# Swapping residues in a nanobody against a DUF4279 protein

The target, a DUF4279 domain-containing protein from Xanthomonadales: MTAVMKRKVVSLTFRGFEIDPCQVEALLGVSASSVGRRGSPVKPGVETVLLRSFAKFAIELDAGCRLDEVVPSLLNRLGGVEKISQVRDAVSPEFFELDITWPVKWSDEQEGGFFPTHVIADLFHLKCALSFGFV

The starting nanobody: QVQLVESGGGLVQPRGSLRLSCAASGFTFSIKIMSWYRQAPGKEREMVSTILIKAPISNYSDSVKGRFTISRDNAKNTVYLHMNSLKPEDTAVYYCNAFTKKGGPWGQGTQVTVSS

This is the structural model for those sequences.
């Protein structure tokens, strides 16, 4: 049983809103990577239910992709900062997060990245929390 | 309180056109999003089109993209669904939904029937 190579994942998540997640997808014009509806099971077959609806828009990239390239790429795929901001305002999510999952556990590479100031400015205008996960 | 009245449904031949209207009244300033849904007999209600009230952003389900156009007249608090190139598969009850931050009302629906 060899370790499976993991890819970097950057995602933008709307969480805690009252419209159906398909309306978030429609407004952005992009299918979500995953959705969850409040009241549905957290996983198939479990008793625990979701307390909040969510729509997650993720991009998976090969190892070696730079953080400063991946985040703008995701934002552009979703229609750019202004469009995302207008959709966020209308959806009014309780939580709005950019999550970065970076697989480092079985890598021989030095891992690092940075956010250019324009990326930081974009996340600020989006009122977007930033979350990191190194796995 | 927001109330919605749909109108404009009816019987139409294939490849025909129809315009649905959804007039909103009451506290309409709170409306952020208006959407059209449809429900065919024996099927679940599905989203057809969605529009933001205060920004030029709208979109469509894949099944109607290119044939249907959503538009709004904010002065009349009305949203339209312009349906062209109608197919028998478009036969359904069409519902308007107005969404505020905490949810919002549905209309009672308007029947669209495309004869085969």
């Amino acid at each position: 049983m060899t370790a499976v190579m993991k890819r970097k994942v950057v995602s933008l998540t709307f969480r805690g809103f009252e419209i159906d997640p398909c309306q978030v997808e429609a407004l952005l014009g992009v299918s979500a990577s995953s959705v969850g509806r409040r009241g549905s099971p957290v996983k198939p077959g479990v008793e625990t239910v979701l307390l909040r609806s969510f729509a997650k828009f993720a991009i998976e990239l090969d190892a070696g992709c730079r953080l400063d390239e991946v985040v703008p790429s995701l934002l552009n795929r979703l229609g750019g900062v202004e469009k995302i901001s207008q959709v966020r305002d209308a959806v009014s999510p309780e939580f709005f997060e950019l999550d970065i999952t970076w697989p480092v556990k079985w890598s021989d590479e030095q891992e690092g990245g940075f956010f250019p100031t324009h990326v930081i400015a974009d996340l600020f205008h989006l009122k977007c929390a930033l979350s990191f996960g190194f796995v | 309180q927001v109330q919605l009245v749909e109108s404009g449904g009816g019987l139409v031949q294939p490849r025909g056109s129809l315009r649905l209207s959804c007039a909103a009244s009451g506290f309409t300033f709170s409306i952020k999003i208006m959407s059209w849904y449809r429900q065919a007999p024996g099927k679940e209600r599905e989203m057809v089109s969605t529009i933001l009230i205060k920004a030029p952003i709208s979109n469509y389900s894949d099944s109607v993209k290119g044939r249907f156009t959503i538009s709004r007249d904010n002065a009349k608090n009305t949203v339209y669904l312009h349906m062209n190139s109608l197919k028998p598969e478009d036969t359904a009850v069409y519902y308007c939904n107005a969404f505020t931050k905490k949810g919002g009302p549905w209309g009672q629906g308007t029947q669209v029937t495309v004869s085969s």

The site comprised two helical stretches of the target, C22–L27 and K83–V91, and neighbouring loop residues such as E18, I19, D20 and S92. At the start, nanobody I33, T50, L52 and I57 gathered around target L27, while nanobody S35 and Y37 hydrogen-bonded to target Q23. Numbering is sequential along each chain, without an antibody scheme.

All structures and binding changes here were computed, not measured. Each trial modified the best design so far, called the reference, and was compared with it. Swaps always name nanobody residues.

## A55K

A55K came out behind in the prediction. The CDR2 alanine had rested against target Q86, but the lysine variant could not be placed reliably. A long, charged side chain may have fitted poorly there.

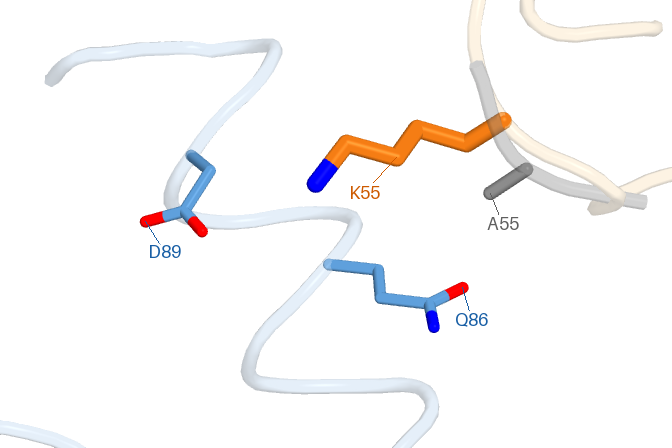
A55K near target Q86 and D89, with the old side chain gray, the new one orange and target residues blue. Each close-up shows one of several predicted models, with close polar atoms joined by dashes; the text goes by what most predictions agree on, which may be fewer bonds.

## T50Y

T50Y was predicted to be very damaging. The CDR2 threonine had touched target L27, and with tyrosine the model found no convincing complex. The ring probably needed more room than this position offered.

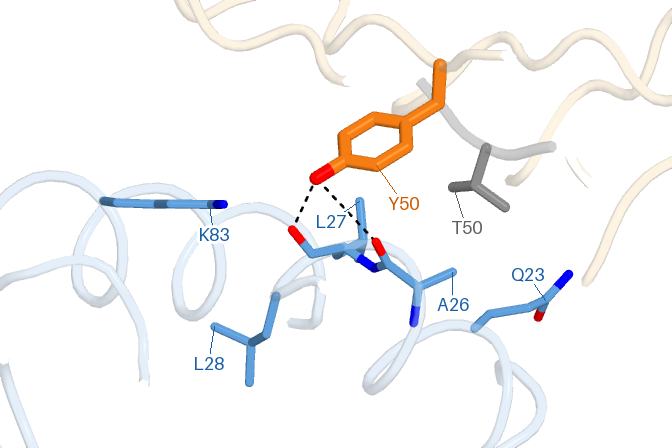
T50Y beside target Q23, A26 and L27.

## K32V

With K32V, predicted affinity increased, and the variant became the reference. In CDR1, lysine had touched target A90 and hydrogen-bonded to S92; valine kept only the A90 contact. A compact hydrophobic group against alanine was apparently worth more than a hydrogen bond from a flexible, charged side chain.

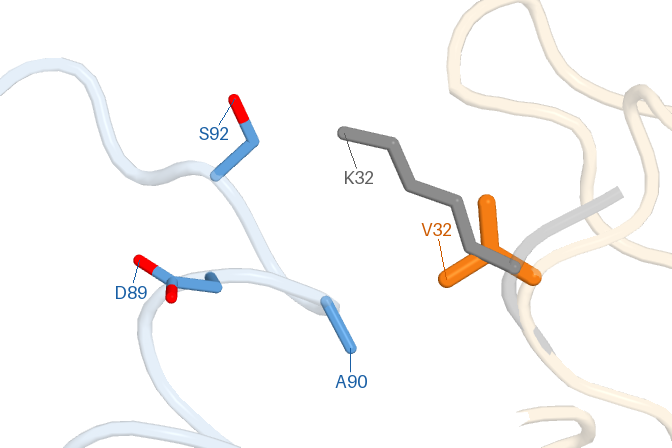
K32V with target D89, A90 and S92.

## V32D/T50Y/I57L

V32D/T50Y/I57L came out far behind in the prediction. Nanobody V32 had met target A90, T50 had met A26 and L27, and I57 had spanned L27, K83 and Q86. The variant's placement was uncertain. T50Y had already been damaging alone, so little could be learned about the other swaps.

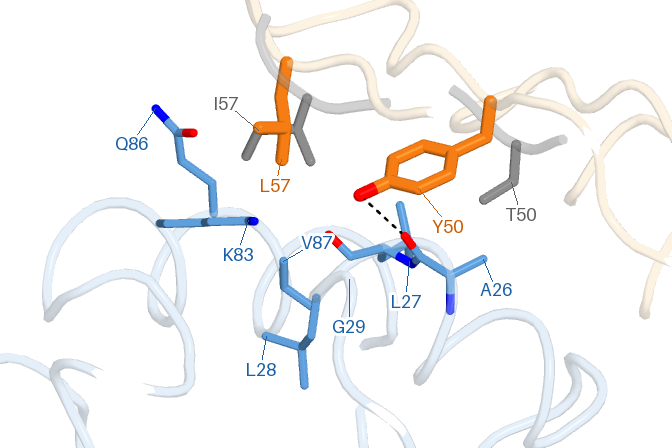
I57L and T50Y around target A26, L27, K83 and Q86.

## I57T

Predicted affinity decreased sharply with I57T. The CDR2 isoleucine had lain across target L27, K83 and Q86, whereas threonine yielded no dependable binding arrangement. Both residues are β-branched, which suggests that isoleucine's larger nonpolar surface mattered.

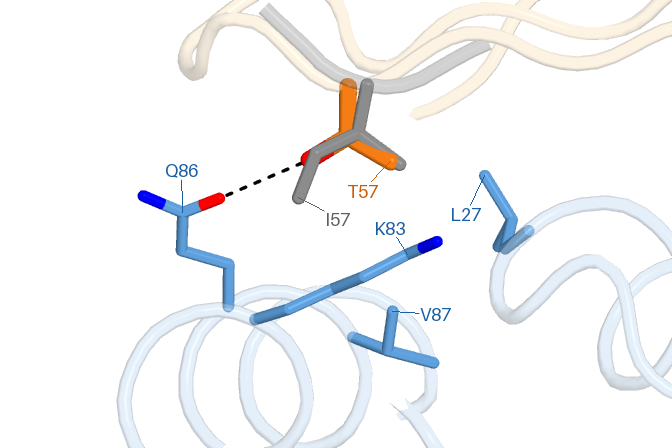
I57T facing target L27, K83, Q86 and V87.

## S58F/F99Y

S58F/F99Y was predicted to be helpful and became the reference. Position 58 in CDR2 made no lasting target contact with either residue. In CDR3, Y99 lay against target E18 and I19 as phenylalanine had, while framework M47 lost touch with target A26. These contacts did not explain the gain, and neither swap was tested alone.

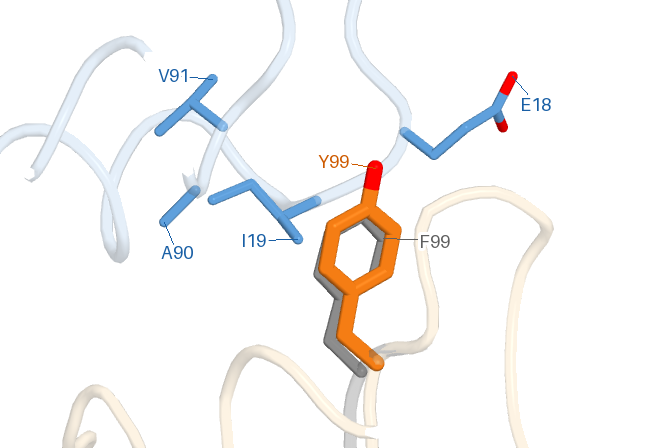
F99Y beside target E18, I19, A90 and V91.

## S35P/L52K/A55G

S35P/L52K/A55G was predicted to be highly harmful. Nanobody S35 had hydrogen-bonded to target Q23, L52 had covered L27 and A90, and A55 had only grazed Q86. No trustworthy complex emerged. Proline removed a hydroxyl, lysine brought charge to a hydrophobic patch and glycine added flexibility; any might have contributed.

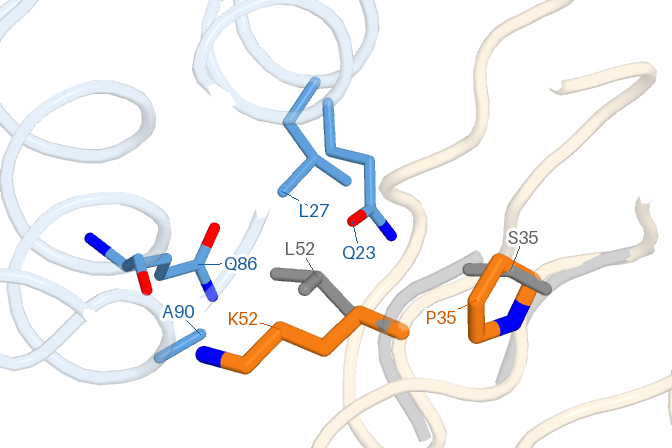
L52K and S35P laid onto the earlier design's pose, with target Q23, L27, Q86 and A90.

## T100N

T100N came out behind in the prediction. Neither residue at this CDR3 position steadily touched the target. Neighbouring Y99 gained contact with target V91, including a backbone hydrogen bond, while nanobody I33 lost target I19. The effect was probably indirect, through loop shape.

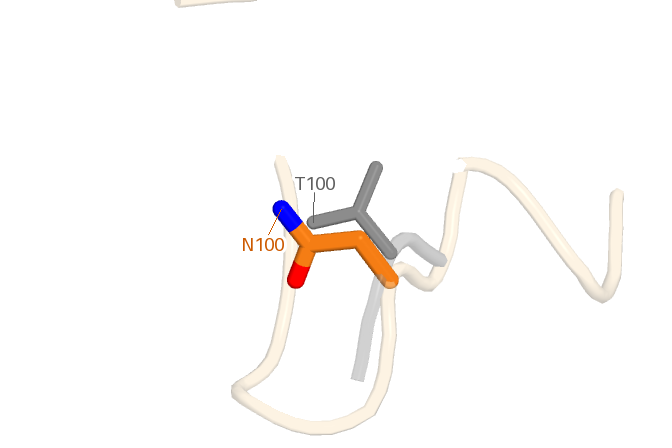
T100N, with no target residue close enough to draw.

## L52F/K101P

With L52F/K101P, predicted affinity decreased steeply. In CDR2, L52 had contacted target L27 and A90; in CDR3, K101 had touched target S92 and hydrogen-bonded to the D89 backbone. The variant had no credible docked structure. Crowding by phenylalanine and loss of the lysine's bond were both plausible causes.

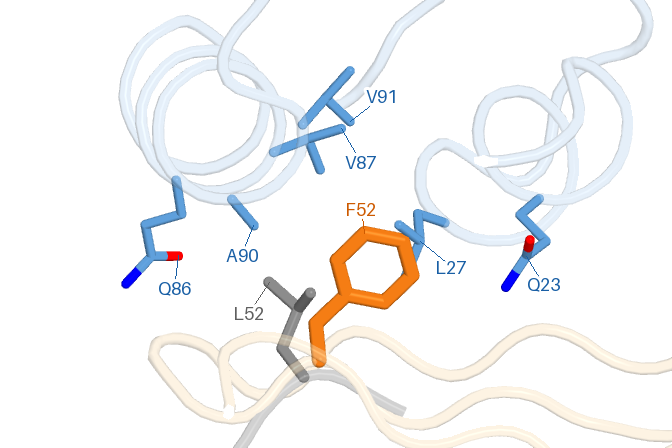
L52F laid onto the earlier design's pose, near target L27, Q86 and A90.

## F29S/G104Y

F29S/G104Y was predicted to be harmful. Position 29 in CDR1 stayed clear of the target. In CDR3, where glycine had made no steady contact, Y104 reached target I19 and hydrogen-bonded to Q23. However, nanobody K101 lost its hold on target D89 and S92, which may have outweighed the new contacts.

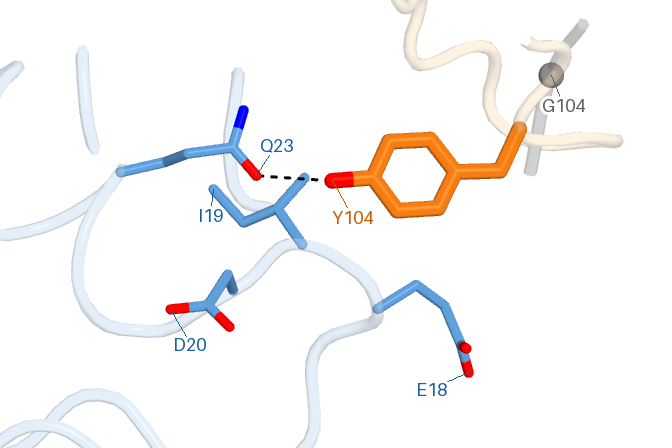
G104Y with target E18, I19, D20 and Q23.

## F29S/T100N/G104Y

F29S/T100N/G104Y came out ahead in the prediction and became the reference. Y104 again met target I19 and Q23, but this time K101 kept its contacts. Framework Y37 gained a hydrogen bond to target D20, and nanobody L52 gained contact with target Q86.

Neither S29 nor N100 steadily touched the target, yet T100N was the only difference from the preceding trial. Perhaps asparagine let CDR3 accommodate Y104 without displacing K101. Changes that were unfavorable separately had proved favorable together.

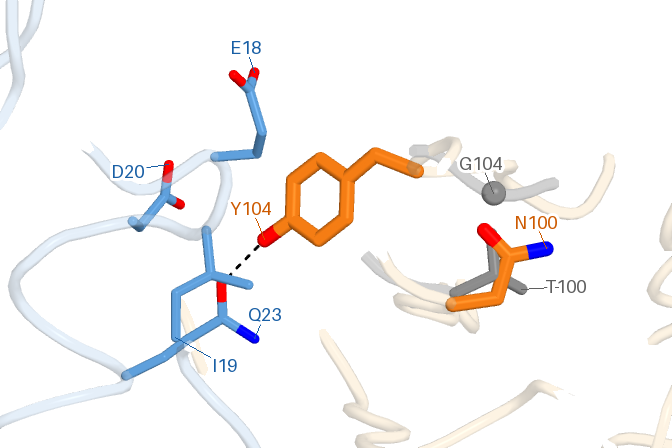
G104Y and T100N, shown with target E18, I19, D20 and Q23.

## Y104I

Y104I was predicted to be tolerated, with no clear change, so the reference kept tyrosine. Isoleucine retained target I19 and added E18 but could not hydrogen-bond to Q23. Nanobody Y37 also lost its bond to target D20 and its close fit against Q23. Nonpolar contact at position 104 apparently compensated for these losses.

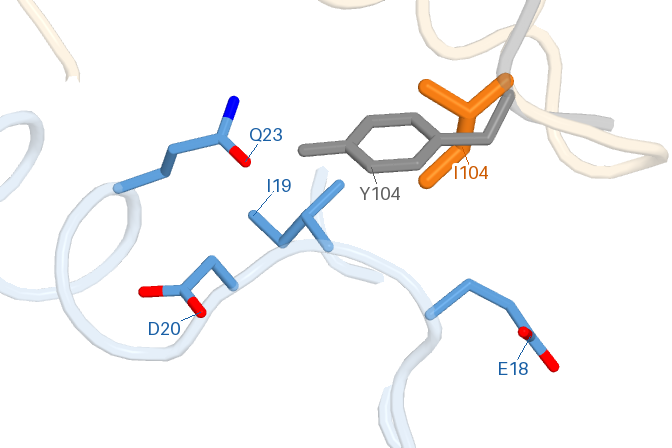
Y104I near target E18, I19, D20 and Q23.

## I33F

I33F was predicted to be severely damaging. The CDR1 isoleucine had bridged target I19, L27 and A90; phenylalanine kept I19 and L27 but traded A90 for Q23. Nanobody Y37 lost contacts with target D20 and Q23, and M47 lost target C22. The larger ring probably disturbed the fit between the helices.

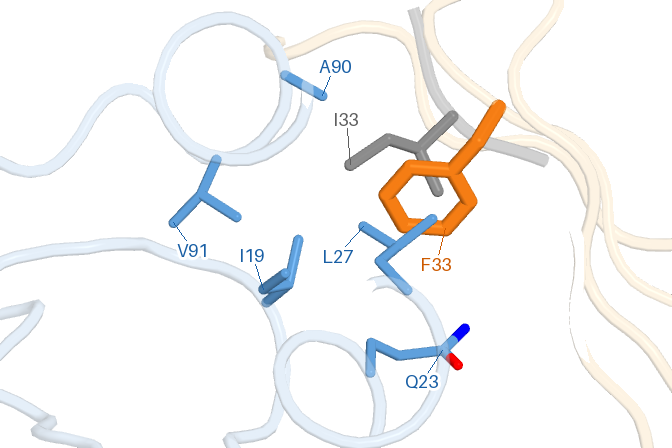
I33F among target I19, Q23, L27, A90 and V91.

## Y99D

Predicted affinity decreased greatly with Y99D. Tyrosine had lain against target E18 and I19, and the aspartate variant could not be positioned with confidence. Losing the ring and putting negative charge near E18 were both likely costs.

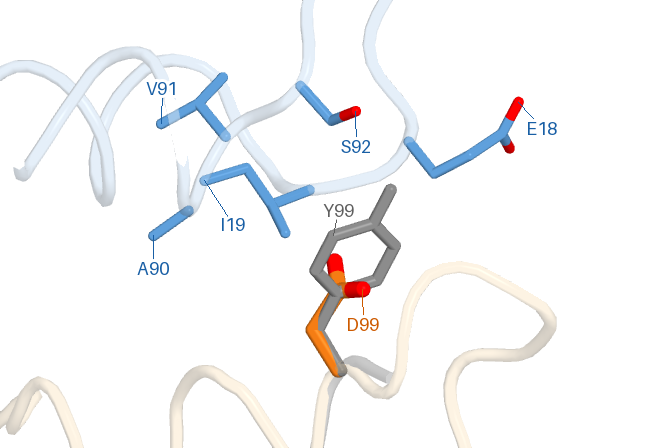
Y99D laid onto the earlier design's pose, near target E18, I19 and V91.

## G103E

G103E was predicted to be advantageous and became the reference. Neither residue at this CDR3 position held a target contact. Nanobody I33 gained target V91, and Y104 gained target E18 and a hydrogen bond to the D20 backbone, although L52 lost target L27. Replacing flexible glycine may have settled the loop into a better shape.

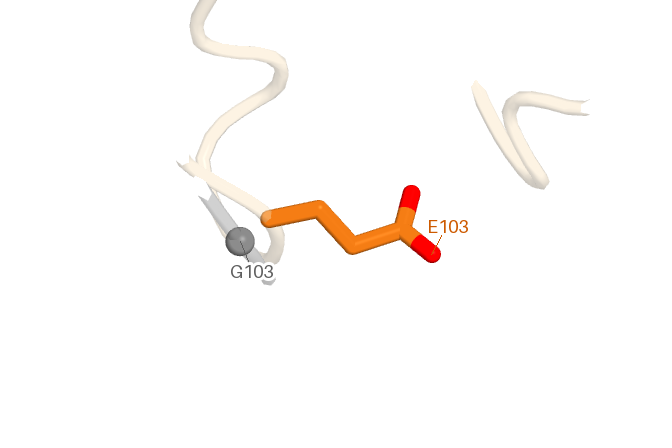
G103E, with no target residue near enough to show.

## Y99V

Y99V came out far behind in the prediction. Valine kept target I19 but no longer reached E18. Nanobody I33 lost target L27 and V91, and K101 lost its bond to the D89 backbone, although L52 regained L27. Since uncharged valine also fared badly, the ring's size and shape probably mattered at position 99.

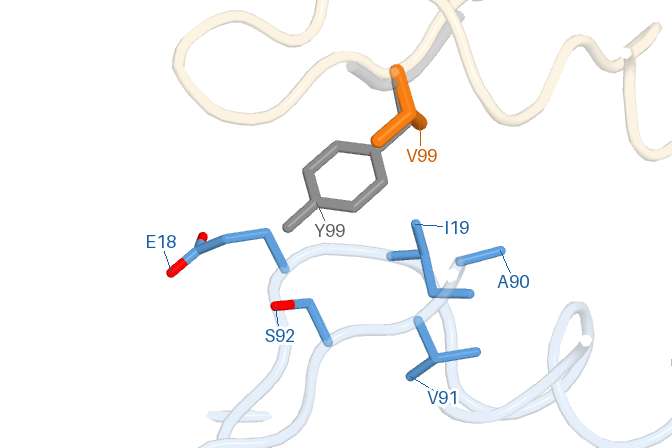
Y99V with target E18, I19, A90 and V91.

## The final design and what the target favors

The best design carried F29S/K32V/S58F/F99Y/T100N/G103E/G104Y. It came out far ahead of the start in the prediction, with a confidently modelled interface.

Its sequence: QVQLVESGGGLVQPRGSLRLSCAASGFTSSIVIMSWYRQAPGKEREMVSTILIKAPIFNYSDSVKGRFTISRDNAKNTVYLHMNSLKPEDTAVYYCNAYNKKEYPWGQGTQVTVSS

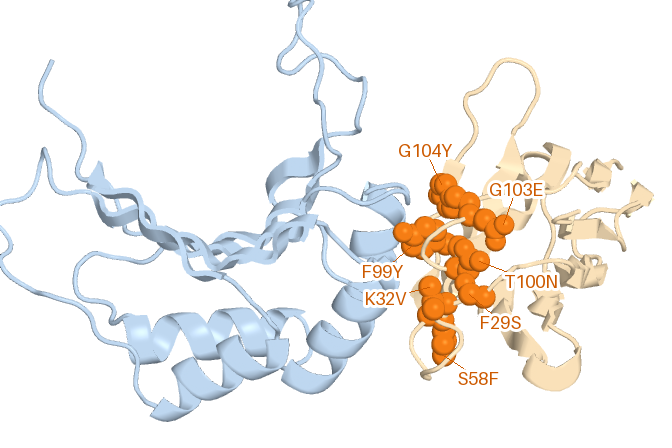
The final complex, with the target pale blue, the nanobody pale orange and side chains that differ from the start as orange spheres.

The predictions favor a closely fitted, largely aliphatic centre: nanobody I33 against target I19, L27, A90 and V91, with V32 and L52 at A90, and I57 and a small T50 at L27. They also favor an aromatic ring at nanobody position 99 against target E18 and I19, while tyrosine or isoleucine serves at 104.

Around this centre, the model places hydrogen bonds from nanobody S35 and Y37 to target Q23, and from N59 and K101 to the target backbone at A26 and D89, though none of these residues was swapped alone. CDR3 positions 100 and 103 appear to act indirectly, with N100 favored only alongside F29S/G104Y.

The predictions argue against bulky rings at nanobody positions 33 and 50, lysine at 55, a smaller polar residue at 57, and giving up the ring at 99.